# Mutating a helical minibinder against an AraC/XylS-type domain

This site poses a mixed chemical problem: nonpolar side chains lie among charged groups and backbone atoms, spread over helices and loops. A binder has to cover the greasy parts without leaving buried polar groups unpaired. The target is a bacterial HTH araC/xylS-type domain-containing protein, and the binder is a 66-residue, two-helix miniprotein. All structures and binding effects here are computed, and none is an experimental measurement.

Target sequence: MLLSKSGDTLFNLADQEGRYGRIAAVLQEIHTNYSSTLNVADLANAANMSVSSFHTAFRNVTLESPIQYIKKVRLNKGRELICFQGKRVNEAADMVGYSSAAQFSREFKRQFNLAPKDAAHQAA

Starting binder: MSKAEEYEEAKEKLKRIKKEIKAAKRAIEDDDDDDDDARRRRIRRLGRLQKEYLQALARLFEILMN

Folding the sequences together gives this model.
Amino acid sequence: MLLSKSGDTLFNLADQEGRYGRIAAVLQEIHTNYSSTLNVADLANAANMSVSSFHTAFRNVTLESPIQYIKKVRLNKGRELICFQGKRVNEAADMVGYSSAAQFSREFKRQFNLAPKDAAHQAA
Amino acid sequence: MSKAEEYEEAKEKLKRIKKEIKAAKRAIEDDDDDDDDARRRRIRRLGRLQKEYLQALARLFEILMN
Repeated sequence: MLLSKSGDTLFNLADQEGRYGRIAAVLQEIHTNYSSTLNVADLANAANMSVSSFHTAFRNVTLESPIQYIKKVRLNKGRELICFQGKRVNEAADMVGYSSAAQFSREFKRQFNLAPKDAAHQAA
Repeated sequence: MSKAEEYEEAKEKLKRIKKEIKAAKRAIEDDDDDDDDARRRRIRRLGRLQKEYLQALARLFEILMN
């Protein structure tokens, strides 16, 4: 074990920088694989952090919990599919990783203040 | 500009966009006498703000990666 007066301070600063860099890597993973099953515990493990520390660091970086962030990414992509690519609501839900179109629709409305079917009609 | 300054500016931008999203949602919820075009414009604005939020986050993590 490396111990010195400056070692603890330098370790803490390097650890803080390393944690935020690992959070950024997790963000890239989420943006690449948002449609796949993403497990928060696996993401925390990949970041070499406890689940609790991961939640705190992730929220400090993103202002969102990991689950809410994944949800925002999926819902924004779902809106693009529905409004600008003409996908049906069920197709969009599946394409962005929701197993339940009903859940997708509820969360979509919470995010955009408009149901997905109504968003499709307004785009038309 | 230093990385710390770039990070703080990017984080302040995220906070501003999040505040604008909350205000945009309130404007839609309080809208009871506007025409349909005004309502559609507010909903489109909310959608743009949500996309801008994710773009600002992408910029923030690029600062952290470098």

## Round 1: L46A

Predicted binding after L46A is reduced, so leucine stays. On the binder's second helix, L46 rests against target F112 and N113. The alanine variant yields no reliable bound structure, though a lone methyl is presumably too short to cover that surface.

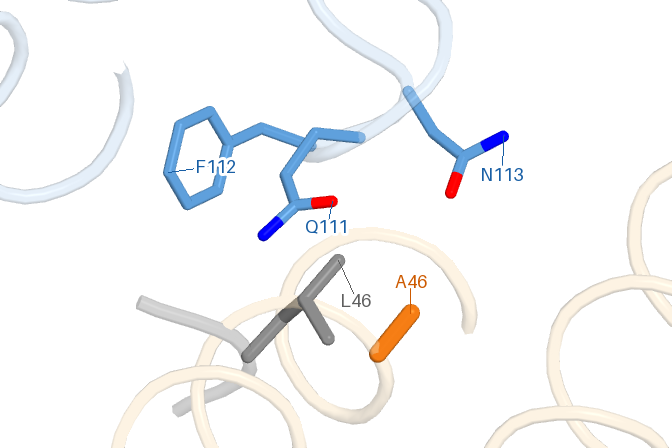
L46A beside target Q111, F112 and N113, with the old side chain gray, the new one orange and target residues blue. Only one of the repeated predictions is pictured each time, with dashes for its possible hydrogen bonds; the text counts only contacts that most of the models share.

## Round 2: K11R

The K11R variant's affinity is estimated to be higher than the starting design's, making it the best design so far. Both side chains, on the first helix, hydrogen-bond to the backbone of target N60, but arginine's guanidinium may offer better geometry. Binder K3 and Y7 also gain contact with target F11, while binder L64 leaves target A24.

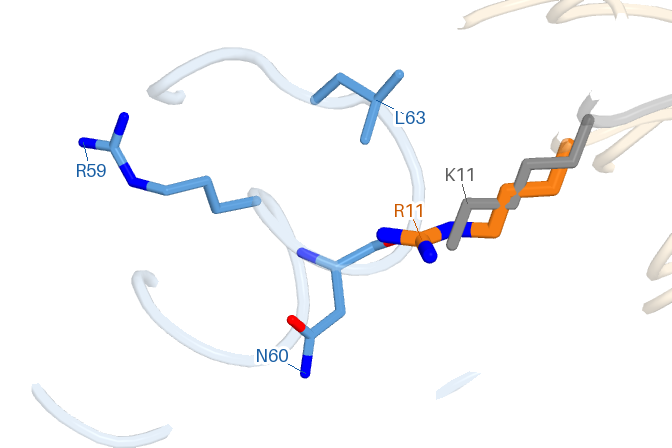
K11R with target R59, N60 and L63.

## Round 3: M65W

M65W lowers predicted affinity and is dropped. Binder M65, near the C-terminus, lies against target A24. The tryptophan variant cannot be placed with confidence, so crowding by the rigid indole is only a guess.

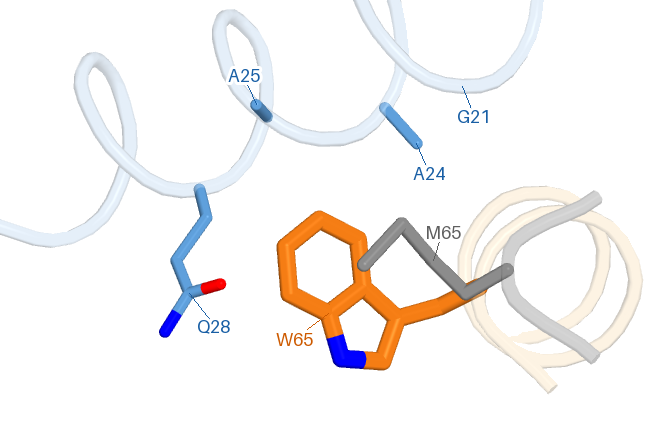
M65W near target G21, A24, A25 and Q28.

## Round 4: L46F

With L46F, the binder is expected to bind less tightly, and leucine stays. No dependable complex emerges to show what becomes of the contacts with target F112 and N113. A flat ring may fit there less well than a branched chain.

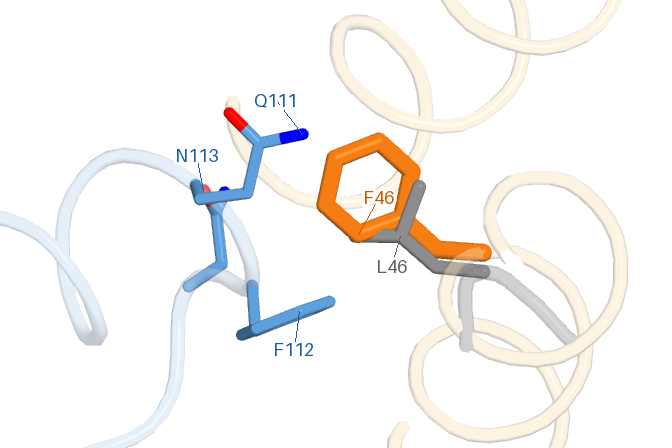
L46F beside target Q111, F112 and N113.

## Round 5: I43L+M65L

Modelled binding improves after I43L+M65L, and both mutations are carried forward. At binder position 43, leucine keeps isoleucine's contact with target L114 and adds N113, while L65 touches target A24 as methionine did. The backbone of binder Q50 gains a hydrogen bond to target N76, and binder K3 leaves target F11. Leucine suits helices and nonpolar surfaces, but neither mutation can be credited alone.

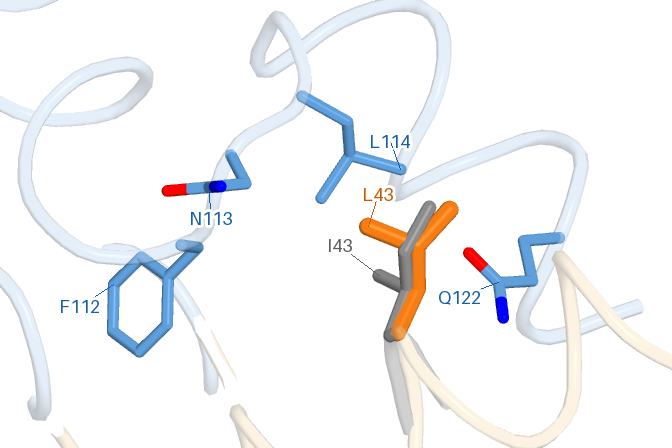
I43L with target F112, N113, L114 and Q122.

## Round 6: L54W

The L54W variant's estimated affinity exceeds that of the best design so far, which it replaces. Midway along the second helix, tryptophan meets the same target residues as leucine: Y69, K72, V73 and N76. Its broad indole probably covers them more fully.

Elsewhere, binder K3 and A4 reach target F11, and binder K25 hydrogen-bonds to the target's Q111 backbone. Binder Q50 loses its bonds to target K72 and N76, and binder R40 leaves target Q122.

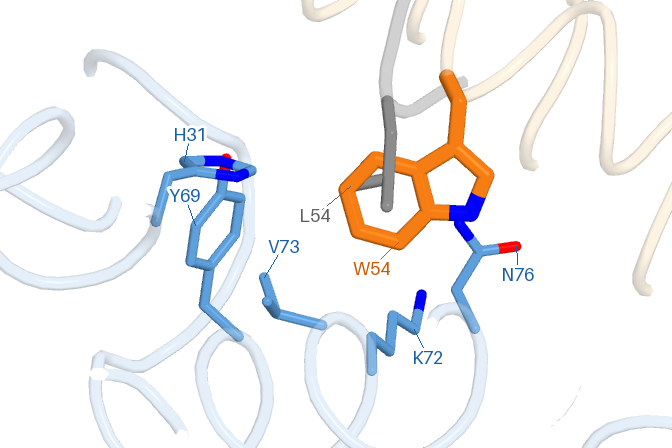
L54W among target H31, Y69, K72, V73 and N76.

## Round 7: L14H

L14H diminishes predicted affinity and is not kept. Binder L14 touches target L63, and histidine reaches T62 as well. However, a polar imidazole is probably a poorer partner for that leucine. Binder K3 and A4 also lose target F11, and binder L43 loses target L114.

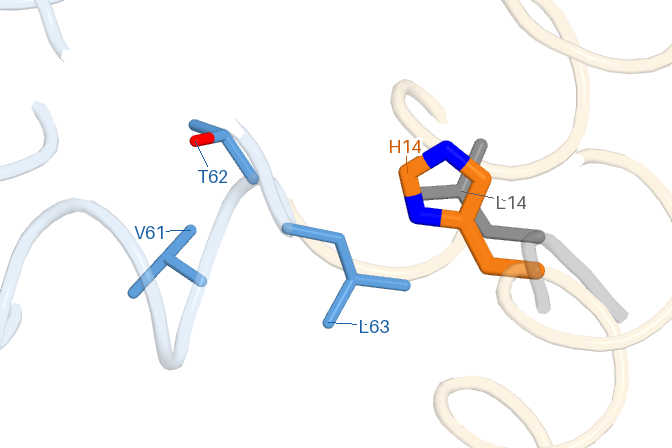
L14H next to target V61, T62 and L63.

## Round 8: K18L+R39H

Following K18L+R39H, the binder is expected to bind about as tightly as the best design so far, which stays in place. Binder L18 still touches target L63 but gives up lysine's hydrogen bond to that backbone and its salt bridge with target E64. Binder R39 only grazes target N113, and histidine makes no lasting contact.

Binder L14 gains target T62, binder F61 trades target A24 and Q28 for H31, and binder Y53 loses its bond to target E64. Gains and losses may cancel.

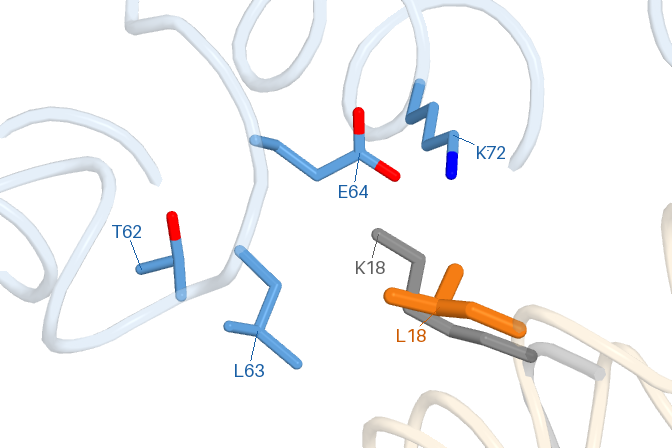
K18L with target T62, L63, E64 and K72.

## Round 9: L46F

Predicted binding falls sharply when L46F is tried on the updated binder, so it is dropped again. The ring keeps leucine's contacts with target F112 and N113 and adds Q111, but binder K25 loses both its packing and its backbone hydrogen bond at Q111. The extra bulk seems to displace a useful neighbor.

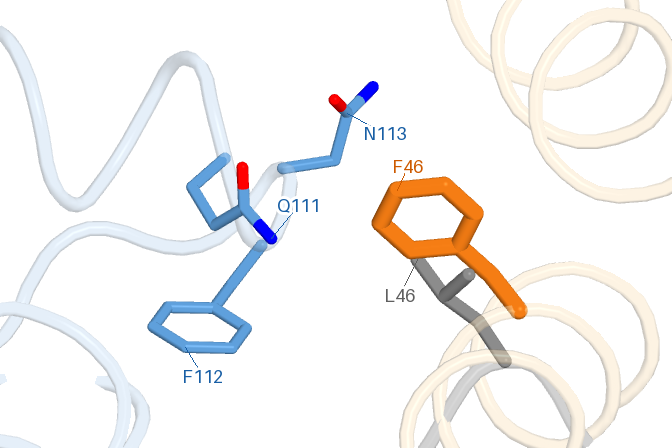
L46F against target Q111, F112 and N113.

## Round 10: W54Q

The W54Q variant's affinity is estimated to be below that of the best design so far, and tryptophan stays. Glutamine merely brushes target N76, abandoning Y69, K72 and V73. Together with L54W, this suggests that the patch rewards broad nonpolar coverage despite its polar groups.

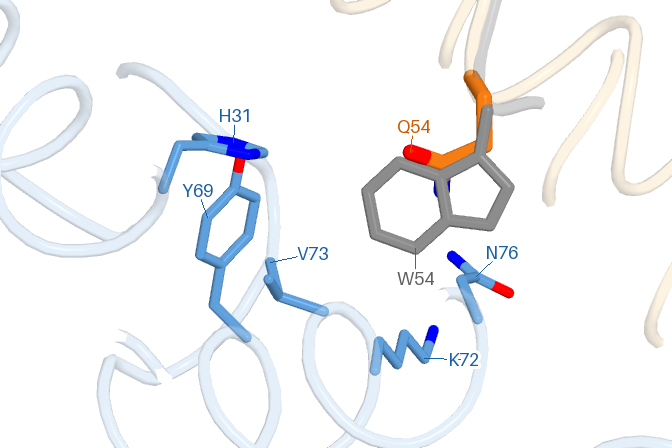
W54Q among target H31, Y69, K72, V73 and N76.

## Round 11: K15V

K15V leaves predicted affinity about level and is not adopted. Valine touches target L63 just as lysine does, suggesting that the hydrocarbon portion supplies this contact. Binder Y53 loses its hydrogen bond to target E64 at little apparent cost.

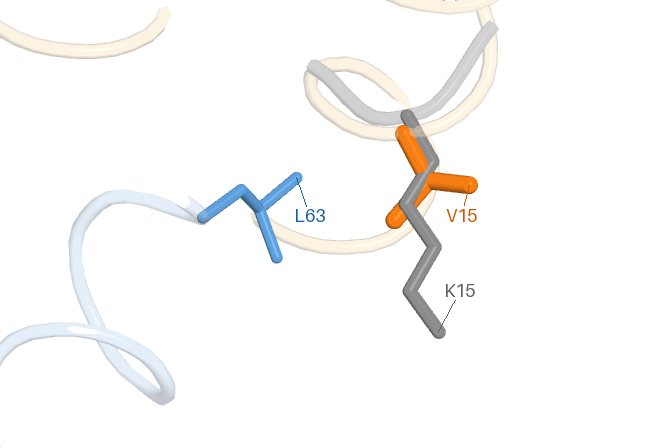
K15V beside target L63.

## Round 12: L46T

With L46T, the binder is expected to bind far less tightly, so leucine remains. Short, polar threonine loses target F112 and hardly reaches N113, while binder K3 leaves target F11. Alanine, phenylalanine and threonine all fall short here, pointing to a need for leucine's size and shape.

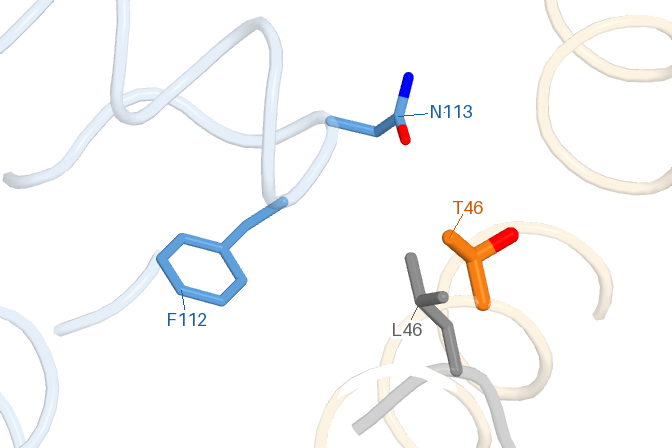
L46T with target F112 and N113.

## Round 13: Q50K

Modelled binding weakens after Q50K, and the mutation is discarded. Binder Q50 hydrogen-bonds to the target's Q111 backbone and lies against F112. Lysine instead bonds to the target's R110 backbone and N113, touching Q111 in a shifted pose.

Binder Y7, R11 and Y53 gain contacts, but binder K3 leaves target F11 and binder K25 loses its backbone bonds to target R110 and Q111. The two lysines may compete for the same carbonyls.

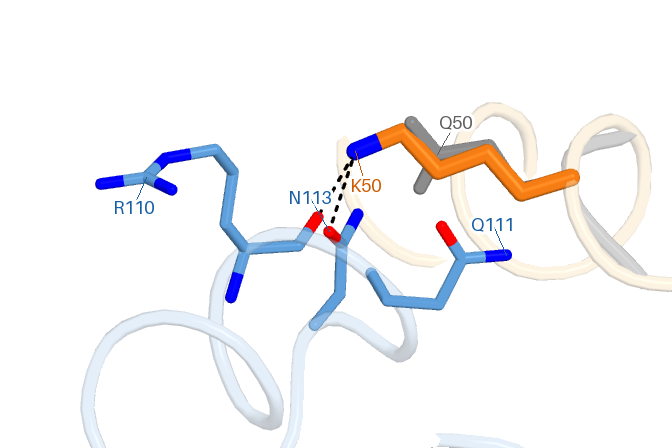
Q50K with target R110, Q111 and N113, the old binder overlaid on the new pose.

## Round 14: F61I

The F61I variant's estimated affinity is higher, and it becomes the best design so far. Late in the second helix, isoleucine keeps phenylalanine's contacts with target L27 and Q28 but gives up A24. Binder L65 gains target Q28 and binder L14 gains target T62, while binder Y53 loses its bond to target E64. The smaller side chain may let the helix settle more comfortably.

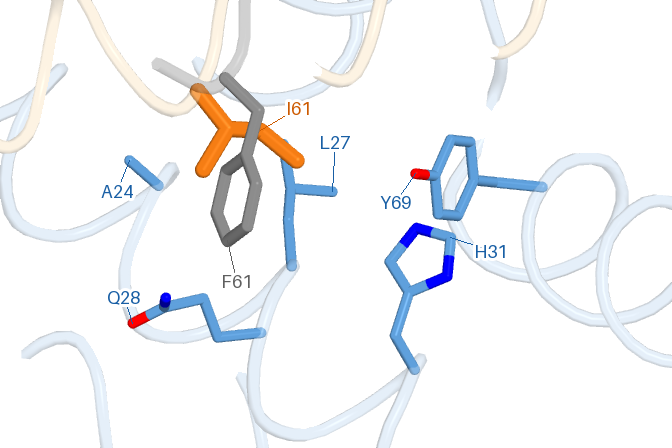
F61I near target A24, L27, Q28, H31 and Y69.

## Round 15: E52Q

Predicted affinity is essentially retained with E52Q, which is not carried forward. Neither side chain at binder position 52 makes sustained contact with the target, which probably explains why removing the charge matters little.

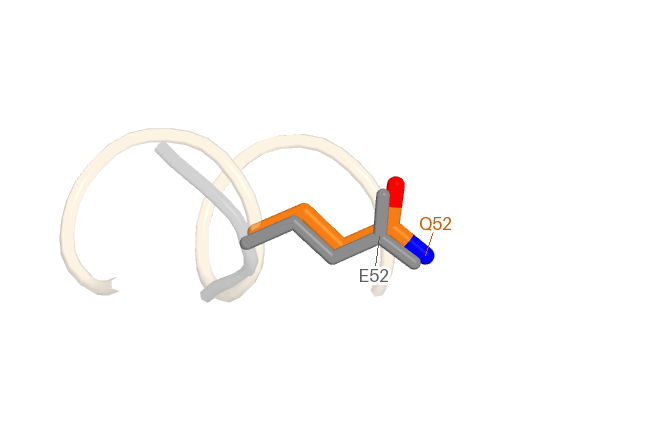
E52Q, with no target residue close enough to draw.

## Round 16: E6K+A24V

Following E6K+A24V, the binder is expected to bind about as tightly as before, and the pair is left out. Neither first-helix position engages the target consistently, before or after. Binder K25 gains a hydrogen bond to target N113 without evident benefit.

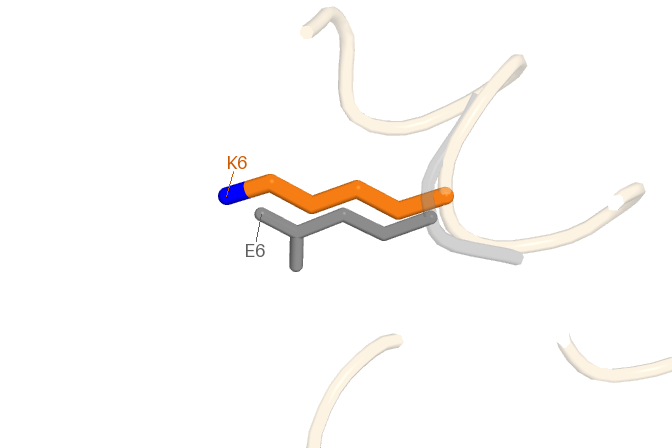
E6K, with no target residue near enough to show.

## Round 17: L60I

Predicted binding after L60I is roughly unchanged, and leucine stays. Binder L60 rests against target V61, which isoleucine only skims, so close packing here may contribute little.

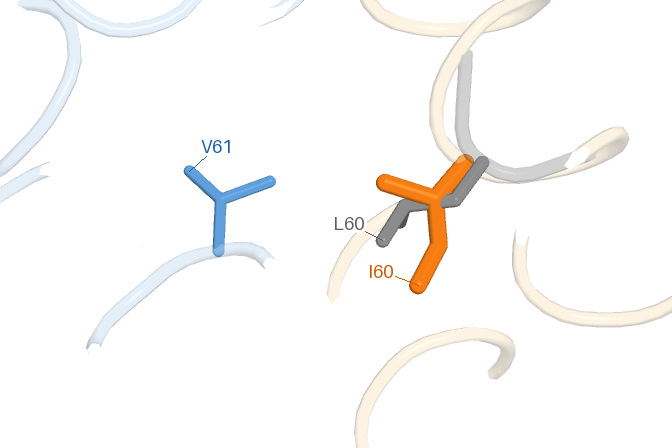
L60I beside target V61.

## What this target wants from a binder

The best design overall carries K11R+I43L+M65L+L54W+F61I. Its predicted binding is far better than the starting design's, and its interface is modelled with confidence.

Final binder: MSKAEEYEEAREKLKRIKKEIKAAKRAIEDDDDDDDDARRRRLRRLGRLQKEYWQALARLIEILLN

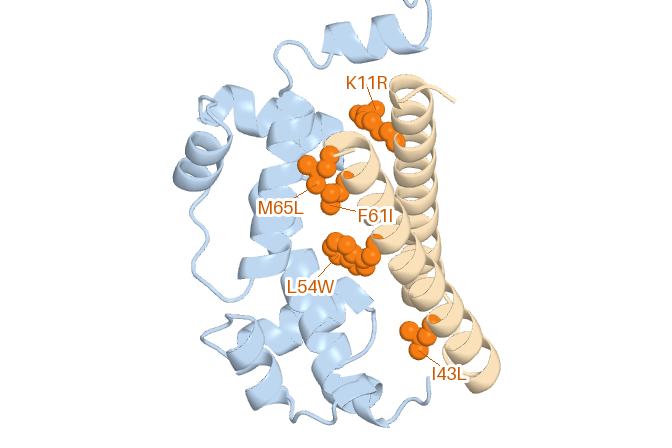
The final complex, with the target pale blue, the binder pale orange and side chains that differ from the start as orange spheres.

The predictions favor nonpolar side chains matched in size to each patch along the binder's second helix. Position 46 prefers leucine against target F112 and N113, while position 54 prefers tryptophan across target Y69, K72, V73 and N76. Isoleucine at 61 suits target L27 and Q28. Leucines at 43 and 65, favored as a pair, cover target N113 and L114 at one end and A24 and Q28 at the other.

The favored polar contacts go to the target's backbone: binder R11 to N60, binder Q50 to Q111, and binder K25, never itself mutated, to R110 and Q111. Leucine at binder position 14 suits target L63, whereas positions 6, 15, 18, 24, 39, 52 and 60 appear to tolerate the mutations tried, some only tested in pairs.

The predictions argue against small, polar or aromatic replacements at binder position 46, histidine at 14, lysine at 50, glutamine at 54 and tryptophan at 65. They also discourage gaining a contact at the expense of K25's hold on the target's backbone.